# Reading a minibinder interface on an HNH endonuclease

A tryptophan on a loop was the landmark of this site on an HNH endonuclease from Enterobacterales. In the starting model, it touched both strand and helix residues of an 84-residue minibinder.

Target sequence: MSRKCMFCGGEAELLCDGVICYIGERDDKGLLSKFSSAYTCDAPMCVNCSTFHGNIHWHKGSRGGFDSVDYCPICEHQEAWFGRNYIFHEVEQVKIYRQAHYAKFRSKKGNHLIALNGGGQISLDI

Starting binder: GNSLKEQGLYVFIHEGERLVIHKRGNLYNYLPMLLTEEEVERIAEEYRKKGIPVEYIEFEDMTDEQRLRFYELKFLQERRKERR

Every structure and verdict here reflects a computational prediction of the interface, and nothing was measured at the bench.

The binder's second helix supplied most of the initial contacts, running from target Leu31 and Leu32 past Trp81 and Ile56 to Trp58 and Asp67. A binder loop lay beside the target strand carrying Asn55 and His57. Each substitution was made in the current lead, the best binder so far.

## Round 1: Leu4→Val/Arg69→Ser

The predicted outcome of Leu4→Val/Arg69→Ser for target engagement was no change. Binder loop position 4 had no lasting contact in either form. On the helix, Ser69 traded the arginine's contact with target Trp81 for a hydrogen bond to target Arg84. The starting design remained the current lead.

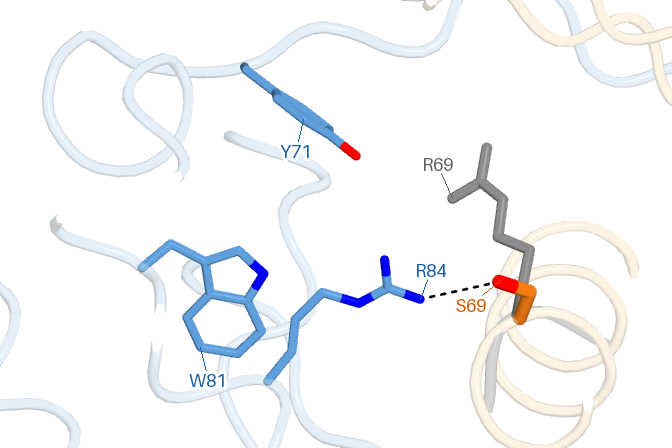
Arg69→Ser near target Tyr71, Trp81 and Arg84, with the old side chain gray, the new one orange and target residues blue. In every panel, a dashed line is a polar contact in that particular model; the text counts only contacts that most of the models share.

## Round 2: Asp64→Asn/Arg69→Gln

Asp64→Asn/Arg69→Gln left modelled binding flat against the current lead. Neutral Asn64 lost the salt bridge to target Arg26 but still hydrogen-bonded to the backbone of target Leu32, while Gln69 let go of target Trp81. Neither helix charge seemed essential here.

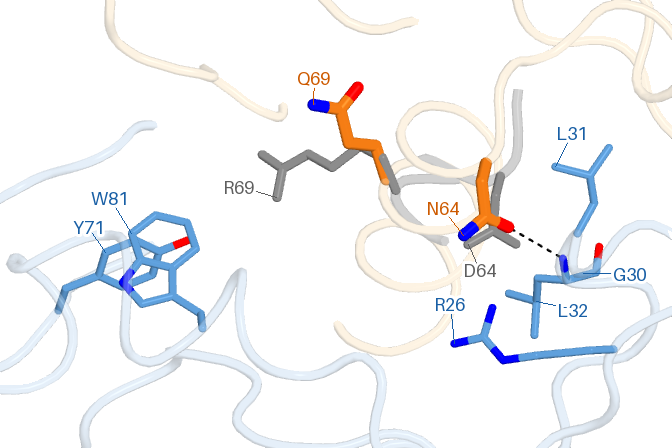
Asp64→Asn/Arg69→Gln with target Arg26, Leu31, Leu32 and Trp81.

## Round 3: Arg67→Leu

Arg67→Leu was evaluated for its computed effect on binding, and the call was unfavorable. This helix arginine had rested against target Leu31 and Leu32 and hydrogen-bonded to the latter's backbone. A leucine side chain cannot make that bond, which may explain the loss, but the variant could not be placed reliably.

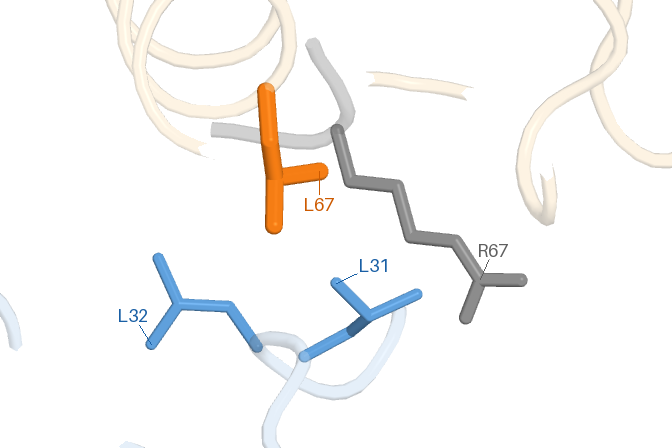
Arg67→Leu beside target Leu31 and Leu32.

## Round 4: Tyr28→Pro/Glu72→Ile

With Tyr28→Pro/Glu72→Ile, predicted affinity fell, and the binding arrangement became uncertain. Binder Tyr28, in the third strand, had touched target Trp81, while helix residue Glu72 had contacted target Val19 and hydrogen-bonded to target Tyr22. Proline often disrupts strands, but this pair could not assign blame.

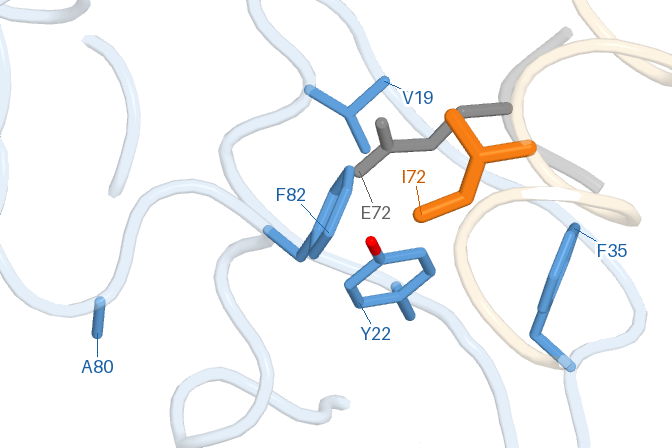
Glu72→Ile among target Val19, Tyr22, Phe35 and Phe82.

## Round 5: Tyr71→Phe

The outcome of Tyr71→Phe was no change in expected engagement. Either ring on the binder helix lay against target Leu32 and Phe35, suggesting that the hydroxyl added little on this nonpolar patch.

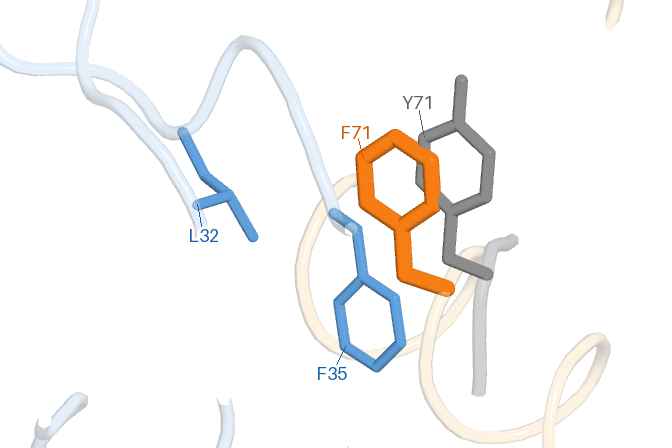
Tyr71→Phe against target Leu32 and Phe35.

## Round 6: Gly1→Met/Leu31→Met

Gly1→Met/Leu31→Met kept predicted binding level with the current lead. The binder's first residue found no regular partner before or after. Its loop residue Leu31 had touched target Asn55, and methionine gave up that apparently dispensable contact.

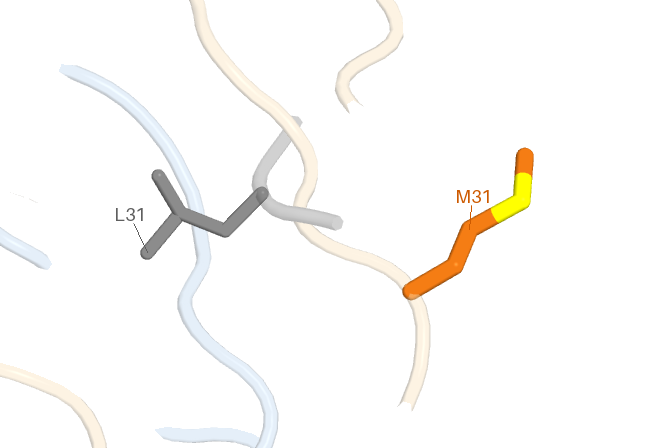
Leu31→Met, with the old binder overlaid on the new pose and no target residue near enough to draw.

## Round 7: Arg79→Thr/Arg84→His

For Arg79→Thr/Arg84→His, the computed binding call was neutral. On the binder helix, the shorter, uncharged Thr79 kept neither the arginine's hydrogen bond to target Thr40 nor its salt bridge to target Asp42. At the binder's tip, His84 stayed against target Trp58 and replaced a salt bridge to target Asp67 with a hydrogen bond. Such ion pairs may be worth little where water competes for them.

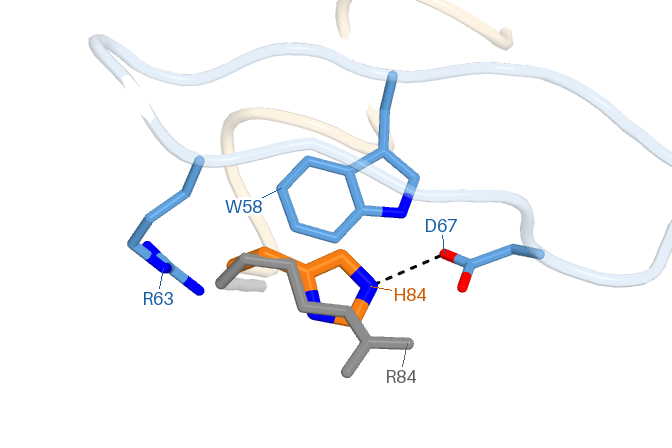
Arg84→His with target Trp58, Arg63 and Asp67.

## Round 8: Leu34→Asp/Arg84→Gln

As a result of Leu34→Asp/Arg84→Gln, predicted affinity rose. Binder loop residue Leu34 had only grazed target His59, whereas aspartate hydrogen-bonded to it. Gln84 stayed on target Trp58 but lost the links to target Arg63 and Asp67. Elsewhere, binder Tyr30 gained target His53 and binder Pro32 gained target Trp58, while the helix lost polar contacts with target Arg26 and Leu32.

A polar partner for the histidine plausibly helped, although neither substitution was tested alone. Both were carried forward in the new lead.

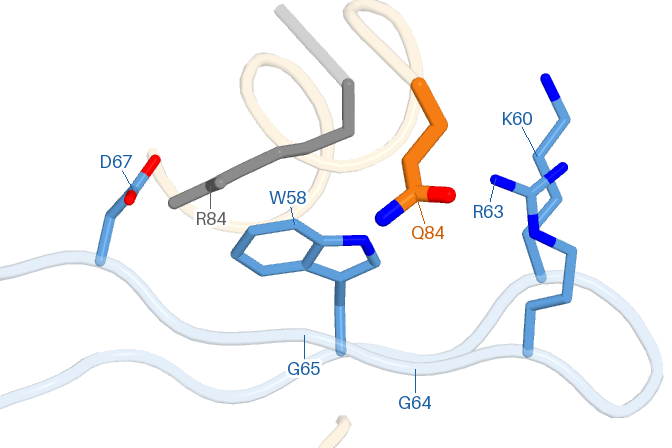
Arg84→Gln near target Trp58, Lys60, Arg63 and Asp67.

## Round 9: Asn29→His/Pro32→Thr

The modelled outcome of Asn29→His/Pro32→Thr was a loss of engagement. Binder Asn29 had hydrogen-bonded to target Asn55, and the loop proline had nestled against target His57, Trp58 and His59. The variant yielded no trustworthy placement, so the contacts could not show which change hurt.

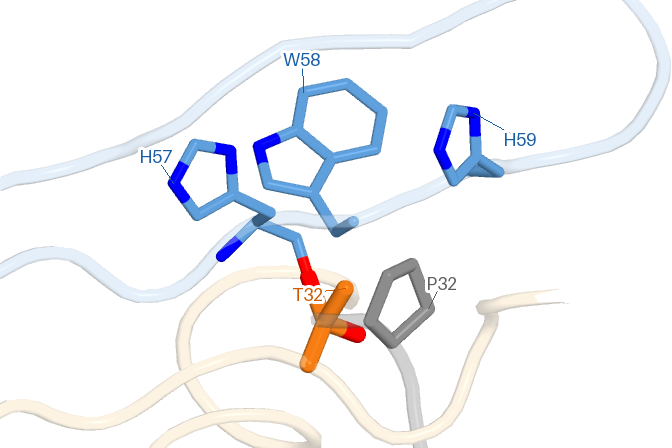
Pro32→Thr beside target His57, Trp58 and His59.

## Round 10: Leu73→Val

Leu73→Val sent predicted binding far above the current lead, and the variant took its place. Both side chains merely brushed target Ile56. Along the helix, Arg67 regained its bond to the backbone of target Leu32 and Leu68 met target Tyr22, while Glu72 lost a bond to the backbone of target Val19. The smaller residue may have let the helix settle differently, but its own contacts did not explain so large a gain.

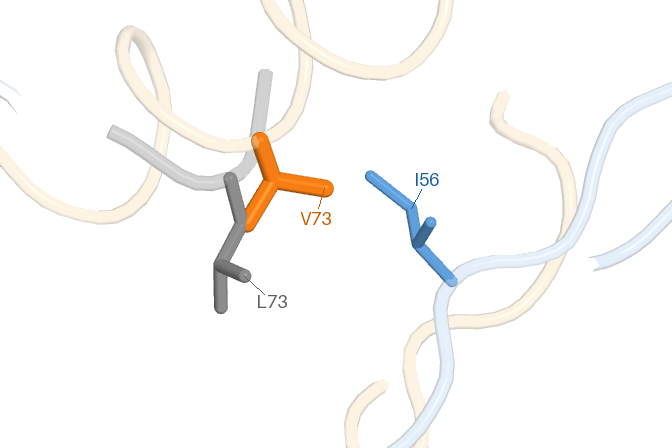
Leu73→Val next to target Ile56.

## Round 11: Tyr30→Thr/Leu76→Ala

Tyr30→Thr/Leu76→Ala drew a strongly unfavorable call for computed binding. On the binder strand, Thr30 preserved backbone pairing with target Asn55 and His57 but lost the tyrosine's contacts with target His53 and Ile56. On the helix, Ala76 retained only a glancing touch on target Ile56. Removing bulk from both probably left the interface underfilled.

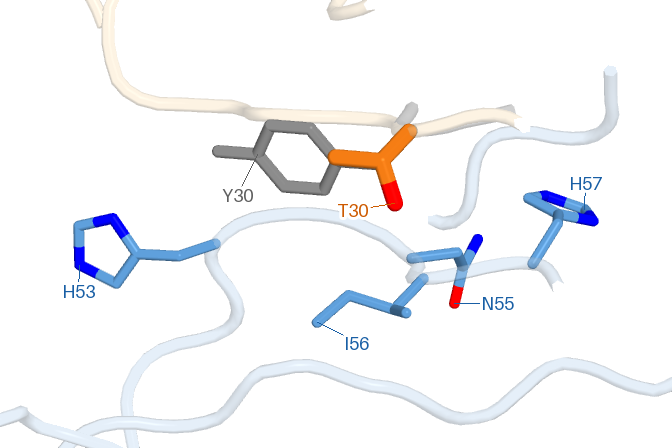
Tyr30→Thr along target His53, Asn55, Ile56 and His57.

## Round 12: Pro32→Gln

With Pro32→Gln, expected affinity dropped sharply. Glutamine only skimmed target His57, Trp58 and His59, where proline had sat closely, and binder Tyr28 and Tyr30 lost side-chain contact with target His53. Proline's compact, rigid ring likely both fitted this surface and shaped the binder loop.

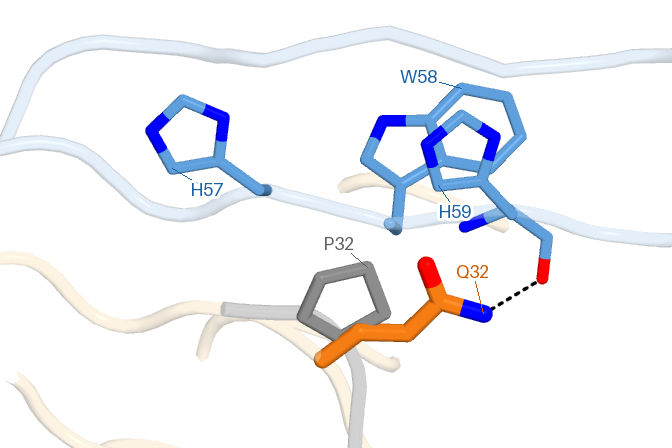
Pro32→Gln with target His57, Trp58 and His59.

## Round 13: Asp34→Glu/Glu72→Ile

The predicted outcome of Asp34→Glu/Glu72→Ile was improved engagement, making this the current lead. Glu34 stayed against target His59 and now hydrogen-bonded to its backbone. Where binder Glu72 had touched target Val19, isoleucine also reached target Phe35 and Trp81, a greasy cluster that should suit it better than a charge.

The credit could not be divided. Still, Ile72's presence here pointed toward the proline as the trouble in round 4, albeit in a different background.

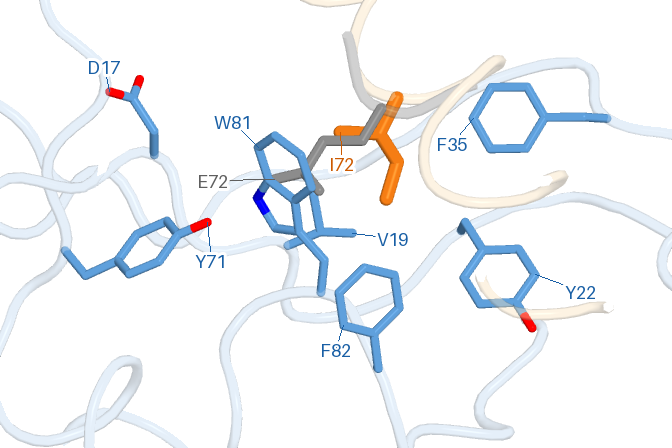
Glu72→Ile among target Val19, Tyr22, Phe35 and Trp81.

## Round 14: Asp64→Glu/Tyr71→Phe

Asp64→Glu/Tyr71→Phe left computed binding flat, so the current lead stood. Glu64 kept the salt bridge to target Arg26 and the bond to the backbone of target Leu32, while Phe71 still covered target Leu32 and Phe35. These conservative helix substitutions apparently did the same jobs.

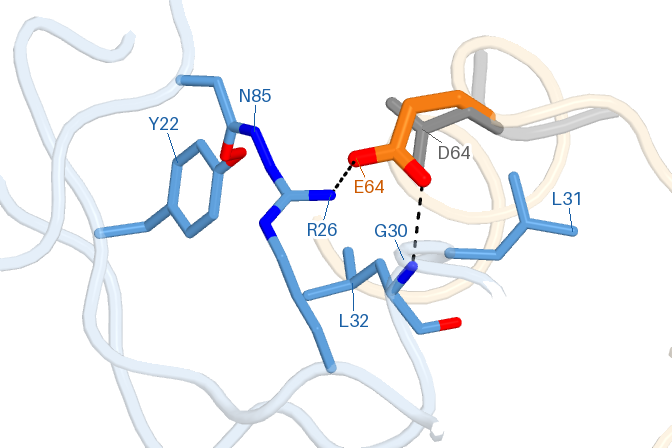
Asp64→Glu near target Arg26, Leu31 and Leu32.

## Round 15: Glu34→Asn/Arg80→Trp

Glu34→Asn/Arg80→Trp was assessed for predicted binding, and the call was neutral. Asn34 scarcely reached target His59. On the helix, Trp80 gave up salt bridges to target Asp17 and Asp67 but lay against both and against target Ile56, so added surface may have offset lost polar bonds. Binder Tyr28 and Tyr30 also lost side-chain contact with target His53, without a net penalty.

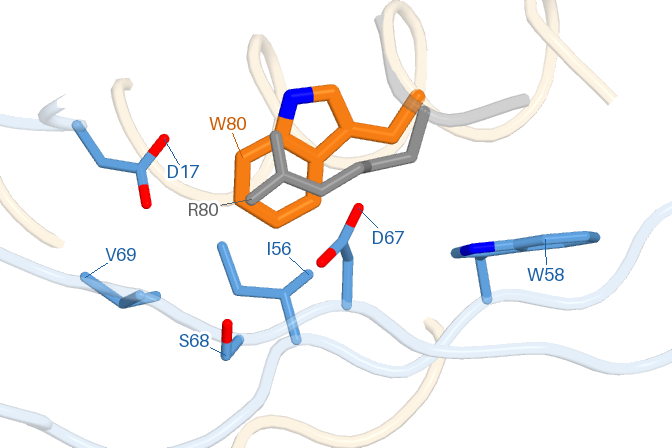
Arg80→Trp with target Asp17, Ile56, Trp58 and Asp67.

## Round 16: Tyr28→Gln/Tyr30→Val

As a result of Tyr28→Gln/Tyr30→Val, modelled affinity fell steeply. The binder tyrosines had paired backbone to backbone with target His53, Asn55 and His57, and Tyr30 had also reached target Ile56 and Trp81. Their replacements made only faint contact and the pairing disappeared, suggesting that one or both rings helped hold the strands together.

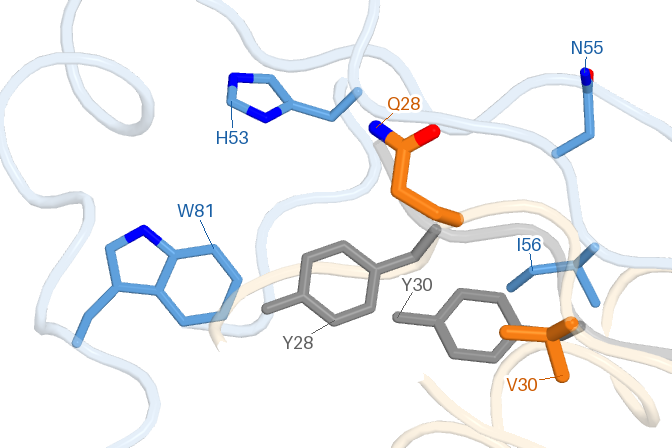
Tyr28→Gln/Tyr30→Val beside target His53, Asn55, Ile56 and Trp81.

## Round 17: Pro32→Tyr

The outcome of Pro32→Tyr was a large loss in predicted engagement. Tyrosine held target His57 but not Trp58 or His59, and binder Glu65 ended up near the like-charged target Glu79. As with glutamine, a bigger side chain seemed unable to reproduce proline's fit.

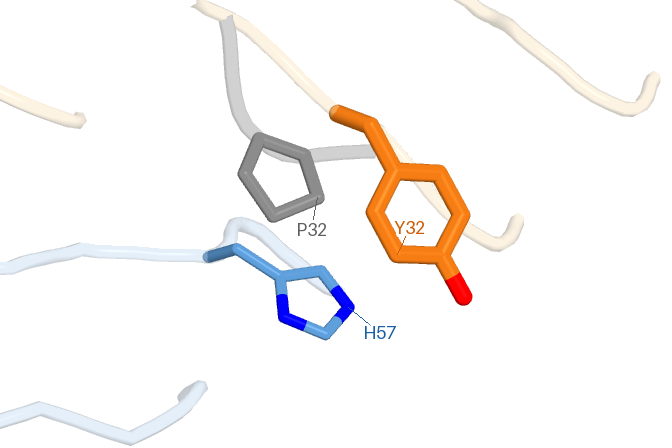
Pro32→Tyr by target His57, with the old binder overlaid on the new pose.

## Round 18: Asn29→Gly

Asn29→Gly left expected binding about even with the current lead. The binder strand lost the asparagine's hydrogen bonds to target Asn55, which apparently contributed little. That made Pro32→Thr the likelier cause of the loss in round 9, though histidine was never tested alone.

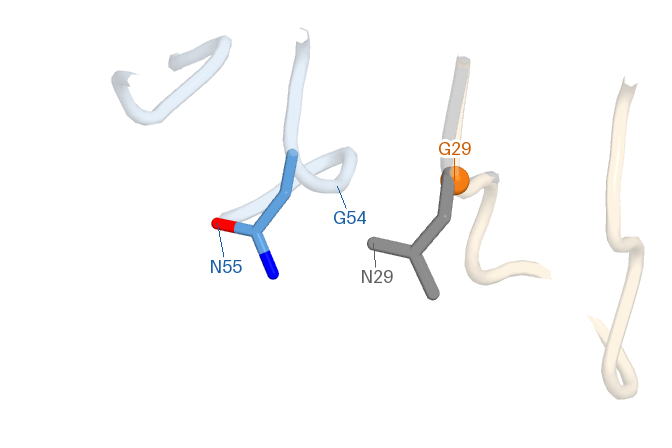
Asn29→Gly next to target Gly54 and Asn55.

## Round 19: Tyr30→Ile

For Tyr30→Ile, the computed binding call was strongly unfavorable. Isoleucine maintained the strand pairing and contact with target Ile56, but missed target His53 and Trp81, and the binder helix lost touch with target Phe82. Since losing the histidine contacts had been tolerated in round 15, the ring's reach toward target Trp81 may have mattered more.

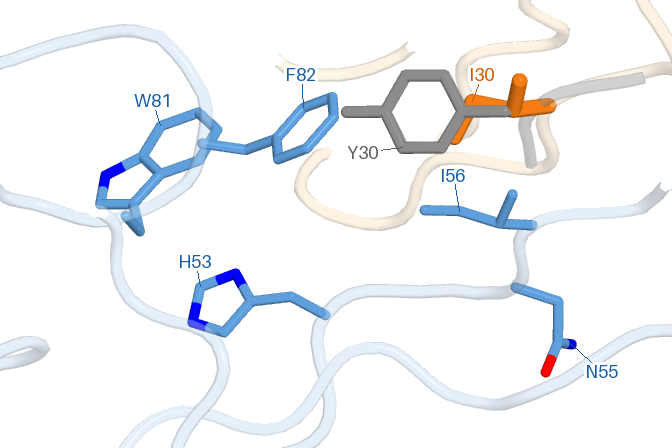
Tyr30→Ile with target His53, Asn55, Ile56, Trp81 and Phe82.

## The overall best design and what this target wants

The round 13 variant ranked best, with predicted binding far above the start. It differed from the starting binder by Leu34→Glu/Glu72→Ile/Leu73→Val/Arg84→Gln.

Final binder: GNSLKEQGLYVFIHEGERLVIHKRGNLYNYLPMELTEEEVERIAEEYRKKGIPVEYIEFEDMTDEQRLRFYIVKFLQERRKERQ

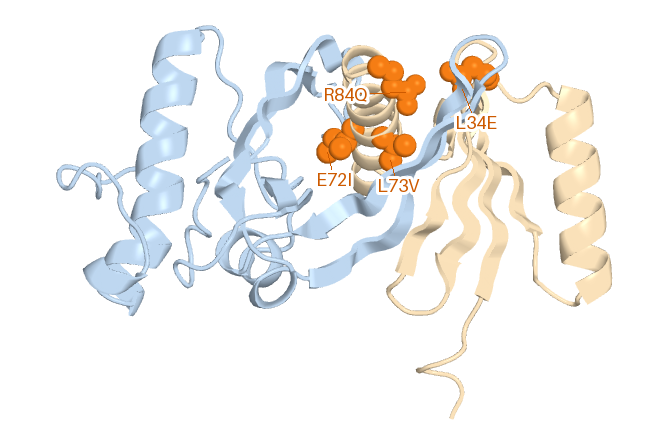
The whole final complex, with the target pale blue, the binder pale orange and side chains that differ from the start as orange spheres.

The predictions favored a binder strand paired along target His53 to His57, with tyrosine at binder position 30 reaching target Ile56 and Trp81. They also favored proline at binder position 32, fitted against target His57 to His59. An acidic residue at binder position 34, facing target His59, accompanied gains, though only in paired substitutions, and asparagine was tolerated in another pair.

On the binder helix, the clearest preference was valine over leucine at 73. The models also favored keeping Arg67 by the target's Leu32 backbone and, less certainly, placing Ile72 against target Val19, Phe35 and Trp81. Either tyrosine or phenylalanine served at binder position 71, and the salt bridges from binder positions 64, 79, 80 and 84 looked negotiable.

What the predictions argued against was shrinking binder Tyr30 to a branched side chain, replacing Pro32, swapping Arg67 for leucine and, probably, putting proline into the pairing strand.